Designing a minibinder against a Flavobacterium DUF3291 protein

The target is a DUF3291 domain-containing protein from Flavobacterium: MSLFSVEYRLKKQMKEVKCLKYRSLKLFRIVYTMTLWRDHEHMLEFRNNGEHRNVMKDIGKIAVYGAYVSYETEKSPSWKSAIKVLNEKGKKVNY

The starting binder is: EERYVVAMNQFELVDEDGDFELEPEALKDRGLTRAEISRIYAEHIEEGRGVDLYDFDFAGLEVPVTPEEALAAIDEVLEAL

A model of the two together, with the target as the first chain:
């Protein structure tokens, strides 16, 4: 599975589902991603369908670990604040 | 009043040769300071290998991330670890 072609299709899906903002930070094997949405309904539509759903079916072939959190915010959070929420409240999965 | 939802994720990818030794926690476990780790990553950003930052606002044009902005984001991540 090519990460470049998957990322392109994910970006297309994000635009179609009206994602407001996408940020990622890669430090070798460690990847942080952040998406910003108007509400939970838009975020769930992205997460549960399309290319994102296809990627998540095979996530264990790409990653050995994943951590996930979603929460309400008044603005796009800083990396520092988002990581603290992820560490404290995130669902953590070994693949 | 809260107006947005953020989805925040971290992944640890399947083994990519040579990358384990340069990951943030591996460098911290070796006793390197945050400043020392940031200096190593600055060199990798300039070489375009292993370290990457992407920021895209779907309401506007894609904004290139400067090296300074990338280092600042990395410093935030290191501080949070």
């Amino acid at each position: 599975m090519s990460l470049f072609s998957v990322e392109y299709r994910l970006k297309k899906q994000m635009k179609e589902v009206k994602c407001l903002k996408y940020r990622s930070l890669k430090l070798f094997r460690i990847v942080y991603t952040m998406t910003l949405w108007r509400d939970h309904e838009h975020m769930l539509e992205f997460r549960n369908n399309g290319e994102h759903r296809n990627v998540m079916k095979d996530i264990g072939k790409i990653a050995v670990y994943g951590a996930y959190v979603s929460y309400e915010t008044e603005k796009s959070p800083s990396w520092k604040s988002a990581i603290k929420v992820l560490n404290e409240k995130g669902k953590k999965v070994n693949y | 009043e809260e107006r947005y939802v953020v989805a925040m994720n971290q992944f640890e990818l399947v083994d990519e040769d040579g990358d384990f030794e340069l990951e943030p926690e591996a460098l911290k476990d070796r006793g390197l300071t945050r400043a020392e780790i940031s200096r190593i990553y600055a060199e990798h950003i300039e070489e375009g290998r292993g370290v990457d930052l992407y920021d895209f606002d779907f309401a506007g044009l894609e904004v290139p991330v400067t090296p300074e902005e990338a280092l600042a984001a990395i410093d935030e991540v290191l501080e949070a670890l």

All structures and binding effects described here come from computational prediction rather than measurement.

Problem: What do V14L, E23R and V77M do to the starting binder?

Solution: The modelled interaction gets much weaker, and the start remains the current lead. The binder's loop residue E23 forms a salt bridge with target R29, which a positive arginine cannot keep. L14 reaches more of the target, while M77 trades target L25 and I83 for L27. The charge reversal is a plausible culprit, but is not tested alone.

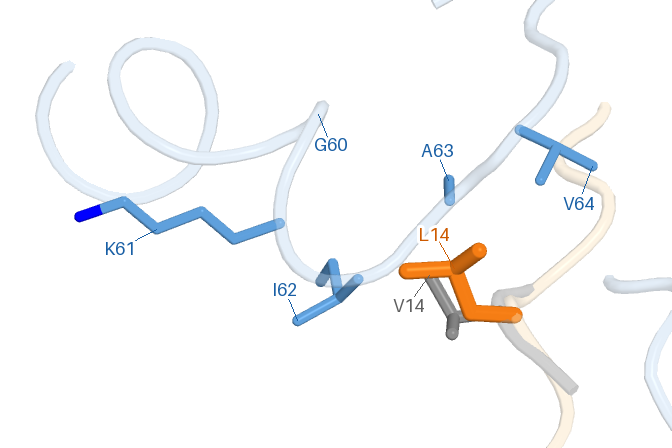
V14L beside target residues G60 to V64, with the old side chain gray, the new one orange and the target blue. Each close-up shows one of several predicted models, with close polar atoms joined by dashes; the discussion ignores those that don't recur across predictions.

Problem: How does N9W fare alongside V14E?

Solution: The design scores about level with the lead and is set aside. In the binder's first strand, W9 gives up a side-chain hydrogen bond to target T33 but keeps the backbone pairing. E14 loses target A63 yet still bonds to the backbone of I62. Those preserved bonds may explain the tolerance.

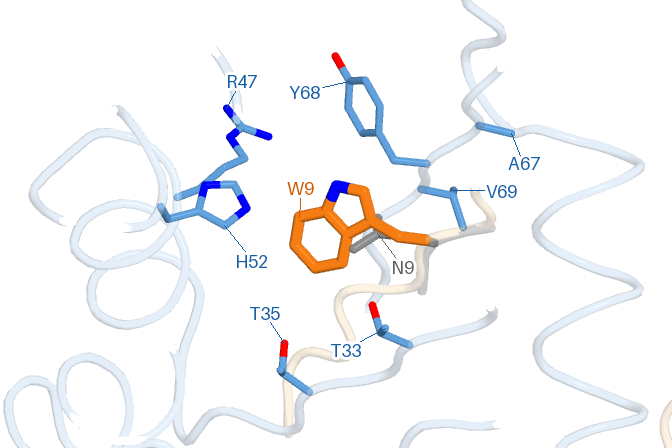
N9W near target T33, T35 and Y68.

Problem: Does the loop mutation D19A matter?

Solution: It is predicted to be harmless, and the lead stays. Alanine rests against target F28 as aspartate does, so the charge seems dispensable.

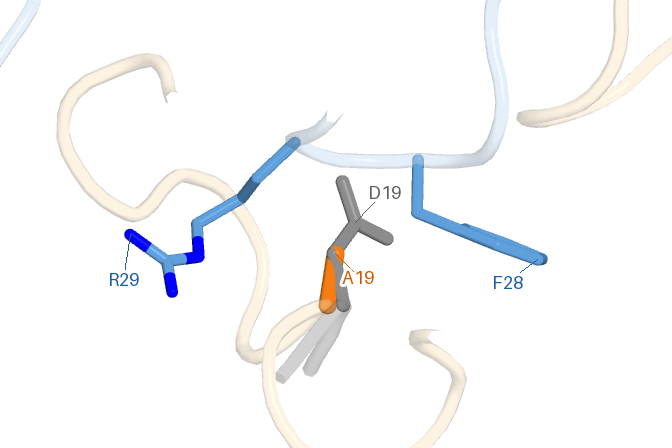
D19A near target F28 and R29.

Problem: What about D15P, in the same loop?

Solution: This is a better predicted binder and becomes the current lead. Aspartate only grazes target R29, whereas proline sits against it, and neighboring binder V14 now reaches target V64. Proline's ring restricts the backbone and may hold the loop in a useful shape.

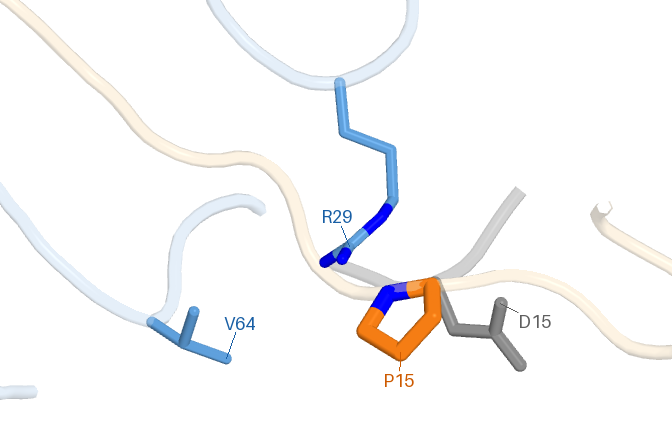
D15P near target R29 and V64.

Problem: What happens with three tryptophans, E12W, P15W and I74W?

Solution: The design scores far below the lead and is dropped. W12 forfeits the glutamate's salt bridge to target R29 and its contact with V64. W15 spreads onto target K26 and F28 but removes the proline, while W74 still meets only target L27. Lost charge pairing, a looser loop and excess bulk could each contribute.

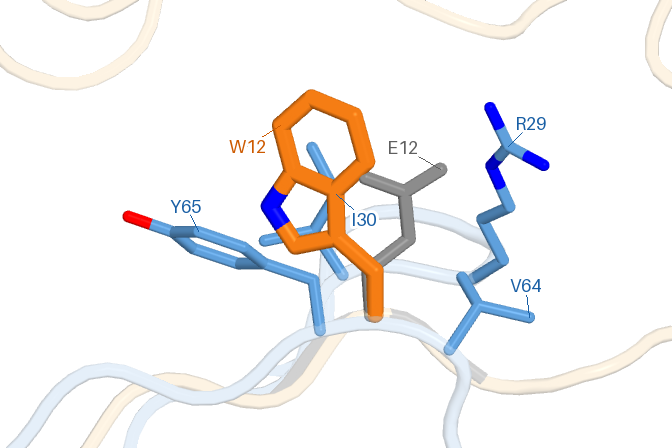
E12W among target R29, I30, V64 and Y65.

Problem: How do H44R, D52V and I74V compare with the lead?

Solution: Together they are predicted to weaken binding and are not kept. Each position retains its target partner: F28, K26 and L27, respectively. Elsewhere, binder E12 and L13 lose polar links to target R29, but the mutated sites offer no clear explanation.

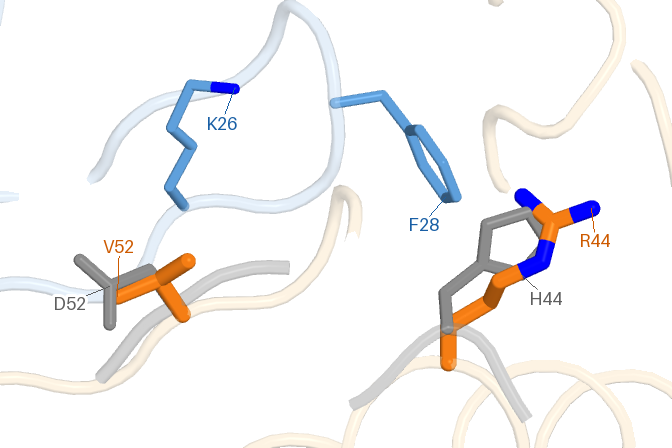
D52V and H44R near target K26 and F28.

Problem: What does D52G do by itself?

Solution: It gives a poorer predicted binder, so D52 stays. The backbone bond from the binder's second strand to target K26 survives, though binder E12 again loses its salt bridge. Since both valine and glycine appear in poorer designs, the aspartate's charge may be useful beside this lysine.

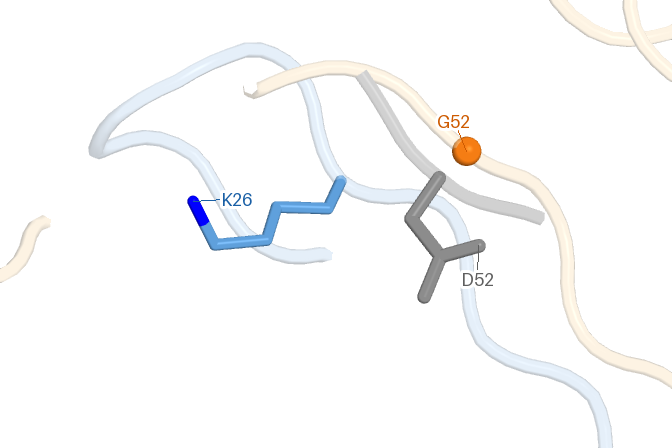
D52G beside target K26.

Problem: What follows from the loop mutation E23T?

Solution: Predicted binding hardly changes, and the lead stands. Threonine still touches target R29 and I30 but cannot form the salt bridge. Binder E21 pairs with that arginine instead, which may compensate.

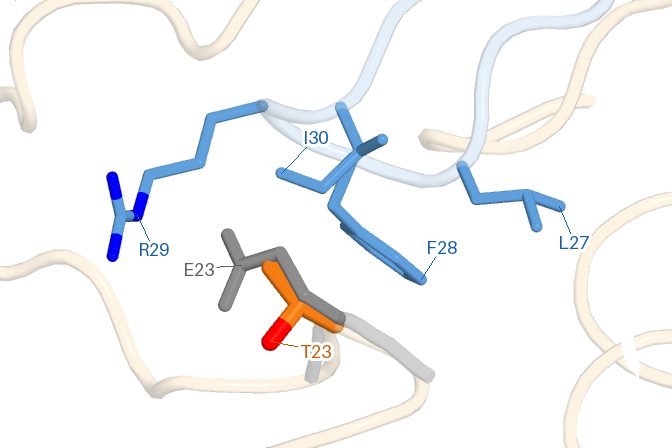
E23T beside target residues L27 to I30.

Problem: How does the binder respond to M8I with I74Y?

Solution: The pair is predicted to be very harmful and is discarded. From the first strand, M8 extends into a hydrophobic pocket, where the shorter, branched isoleucine loses target Y32, W79 and I83. Y74 adds nothing beyond target L27. An underfilled pocket is a likely cause, though the tyrosine may share the blame.

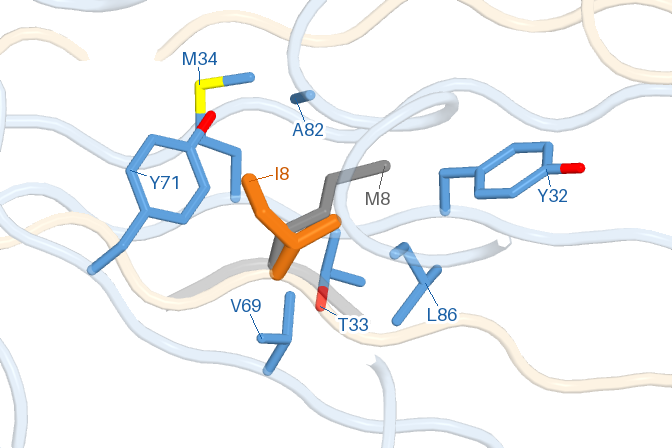
M8I among target Y32, M34, V69, A82 and L86.

Problem: Does L22M make a difference?

Solution: The modelled interaction is about as strong as before, and L22 stays. Either hydrophobic side chain lets this binder loop lean on target F28.

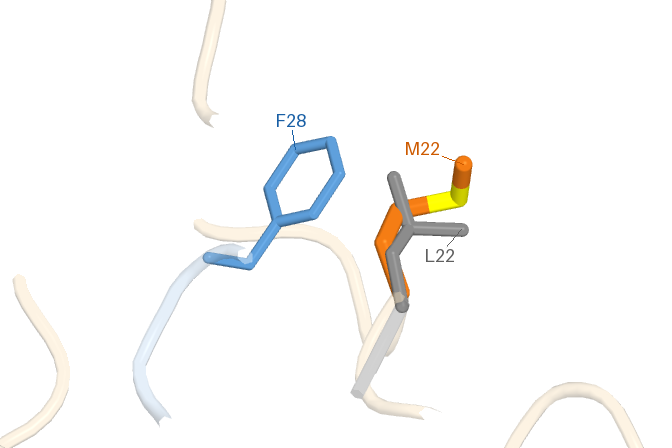
L22M beside target F28.

Problem: What do M8F and Q10K do in the first strand?

Solution: They are predicted to strengthen binding, and both enter the current lead. F8 keeps all of methionine's pocket contacts and adds target T33. K10 lies against target I30 and Y32, just as glutamine does. Fuller packing by the aromatic ring is a reasonable explanation, although the two effects are not separated.

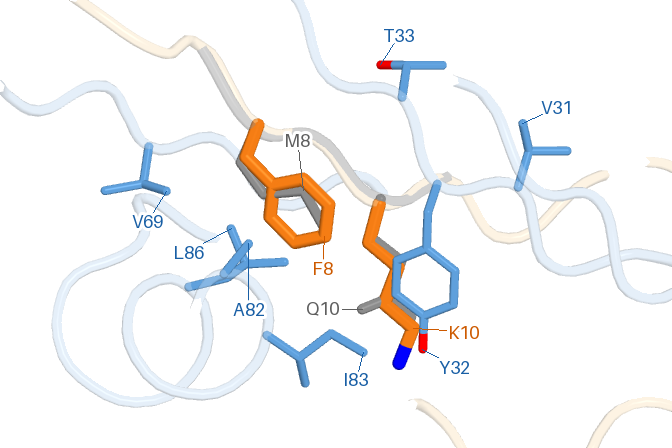
M8F and Q10K near target Y32, T33, V69, I83 and L86.

Problem: Where do R3Y, V6W and A80G take the design?

Solution: It scores below the lead, which stays in place. Y3 exchanges a salt bridge with target E72 for hydrogen bonds to R38 and E74. W6 touches more of the target, including L36 and S76, while G80 largely lets go of target K80 and I83. The lost charge pair and helix packing may outweigh the gains, or tryptophan may fit awkwardly.

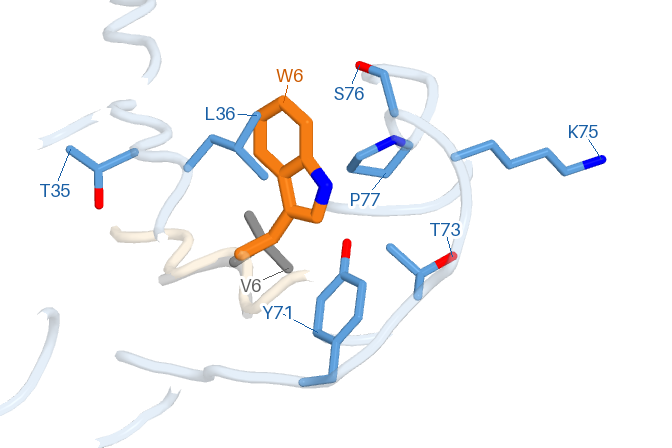
V6W among target L36, Y71, T73, S76 and P77.

Problem: What is the effect of Y4T with I74L?

Solution: The pair is predicted to be harmless, but is not adopted. T4 sheds the ring's contacts with target L20, L36, R38 and E74, yet keeps its backbone pairing with T73 and adds a hydrogen bond there. L74 only brushes target L27. Neither original side chain appears essential.

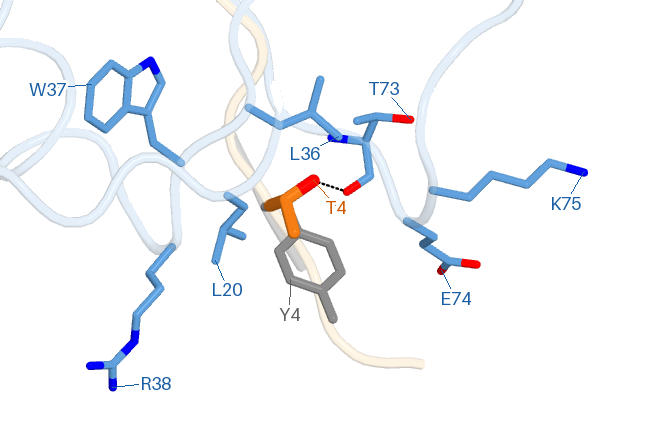
Y4T near target L20, L36, R38, T73 and E74.

Problem: How does Y54E play out in the second strand?

Solution: It scores about the same, leaving the lead unchanged. Glutamate gains a salt bridge to target K11 but sits near the target's negative E7, and binder E62 loses its own bridge to that lysine. These effects may cancel.

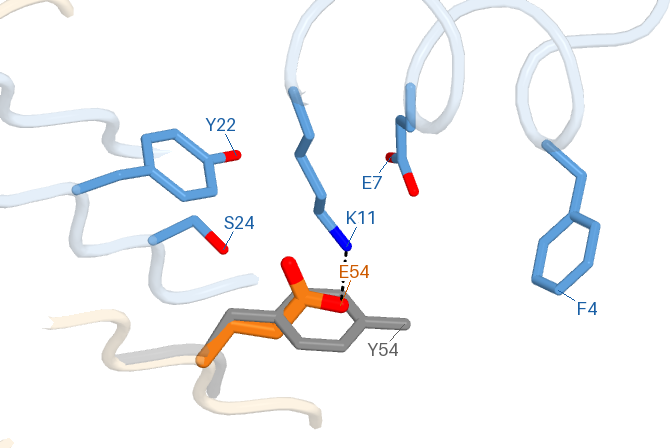
Y54E near target E7, K11, Y22 and S24.

Problem: What happens with K10M?

Solution: The modelled interaction gets weaker, so lysine stays. Methionine retains target I30 and Y32 and adds Y65, but binder N9 and F11 lose target Y68, and binder E12 loses target Y65. The local gain may come at the expense of neighbors along the strand.

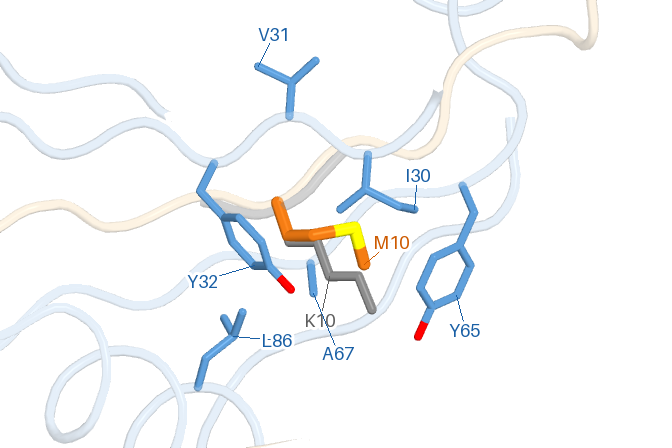
K10M near target I30, Y32, Y65 and A67.

Problem: Does an aromatic ring, through L22F, change anything?

Solution: Predicted binding holds steady, and the mutation is left out. Like leucine and methionine, phenylalanine contacts target F28, suggesting that this site accepts varied hydrophobic shapes.

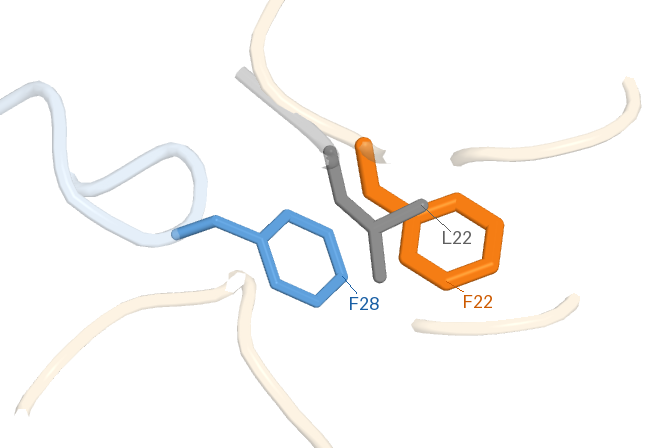
L22F beside target F28.

Problem: How do Y4H and F8L fare together?

Solution: They make a poorer predicted binder and are dropped. H4 still touches target L20 and L36, while L8 loses side-chain contact with target T33 and V69. Position 4 tolerates threonine in an earlier design, so suspicion falls on the smaller pocket residue, without proof.

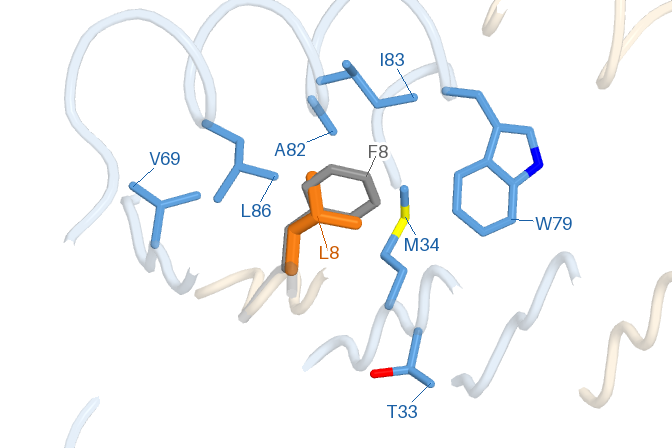
F8L among target T33, M34, V69, W79 and I83.

Problem: What does removing a side chain with K10G do?

Solution: It is predicted to be harmful, and the lead is retained. Glycine keeps the backbone bond to target A67 but has nothing to lay against I30 and Y32. It may also loosen the strand. As methionine fares poorly too, this position seems to suit a long side chain with a polar tip.

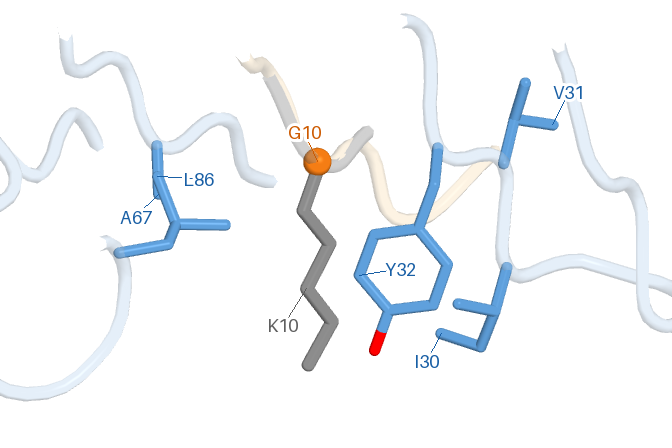
K10G near target I30, Y32 and A67.

Problem: What comes of combining E1M, A7T and E23T?

Solution: The design scores above the lead and replaces it. M1 removes a negative charge near target E74. In the first strand, T7 trades alanine's contact with target M43 for a hydrogen bond to S70. With T23, binder E21 again takes over the bridge to target R29. E23T alone is neutral in an earlier design, which points toward the relieved repulsion or the new hydrogen bond, though neither is isolated.

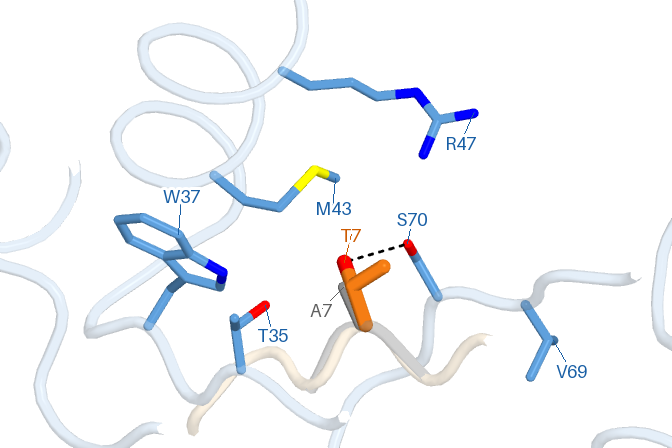
A7T near target T35, M43 and S70.

This last design is the best overall and a far better predicted binder than the start. It carries E1M, A7T, M8F, Q10K, D15P and E23T: MERYVVTFNKFELVPEDGDFELTPEALKDRGLTRAEISRIYAEHIEEGRGVDLYDFDFAGLEVPVTPEEALAAIDEVLEAL

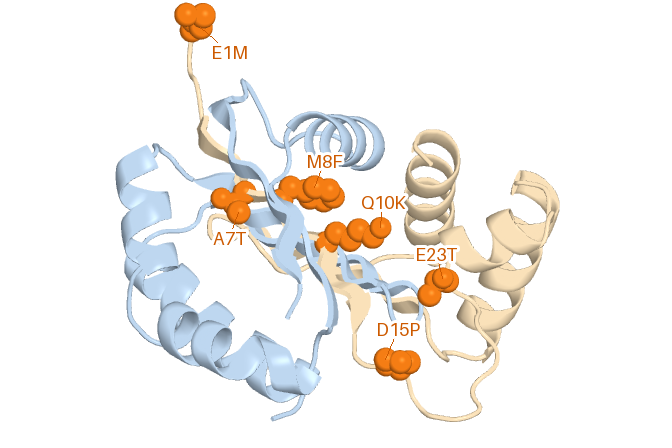
The final complex, with the target pale blue, the binder pale orange and side chains that differ from the start as orange spheres.

The predictions favor a binder built on backbone pairing, with residues 4 to 13 running between target strands and residues 52 to 58 following the target's L20 to K26 edge. Binder F58, never varied, sits in a broad patch around target M14 and Y22, and the binder's last helix covers target W79, K80 and I83.

On that frame, the favored binder has phenylalanine at position 8 to fill the hydrophobic pocket, a long, polar-tipped residue at 10, proline at 15 and aspartate at 52. It also offers target R29 an acidic partner. A small hydrogen-bonding residue at binder position 7 and an uncharged side chain at 1 may help, while positions 4, 19, 22 and 54 allow some variety.

The predictions argue against glycine at binder positions 10 and 52, and methionine at 10. Less certainly, because these come in combinations, they also discourage isoleucine or leucine at 8, arginine at 23, glycine at 80, and bulky aromatics at 6, 12, 15 or 74.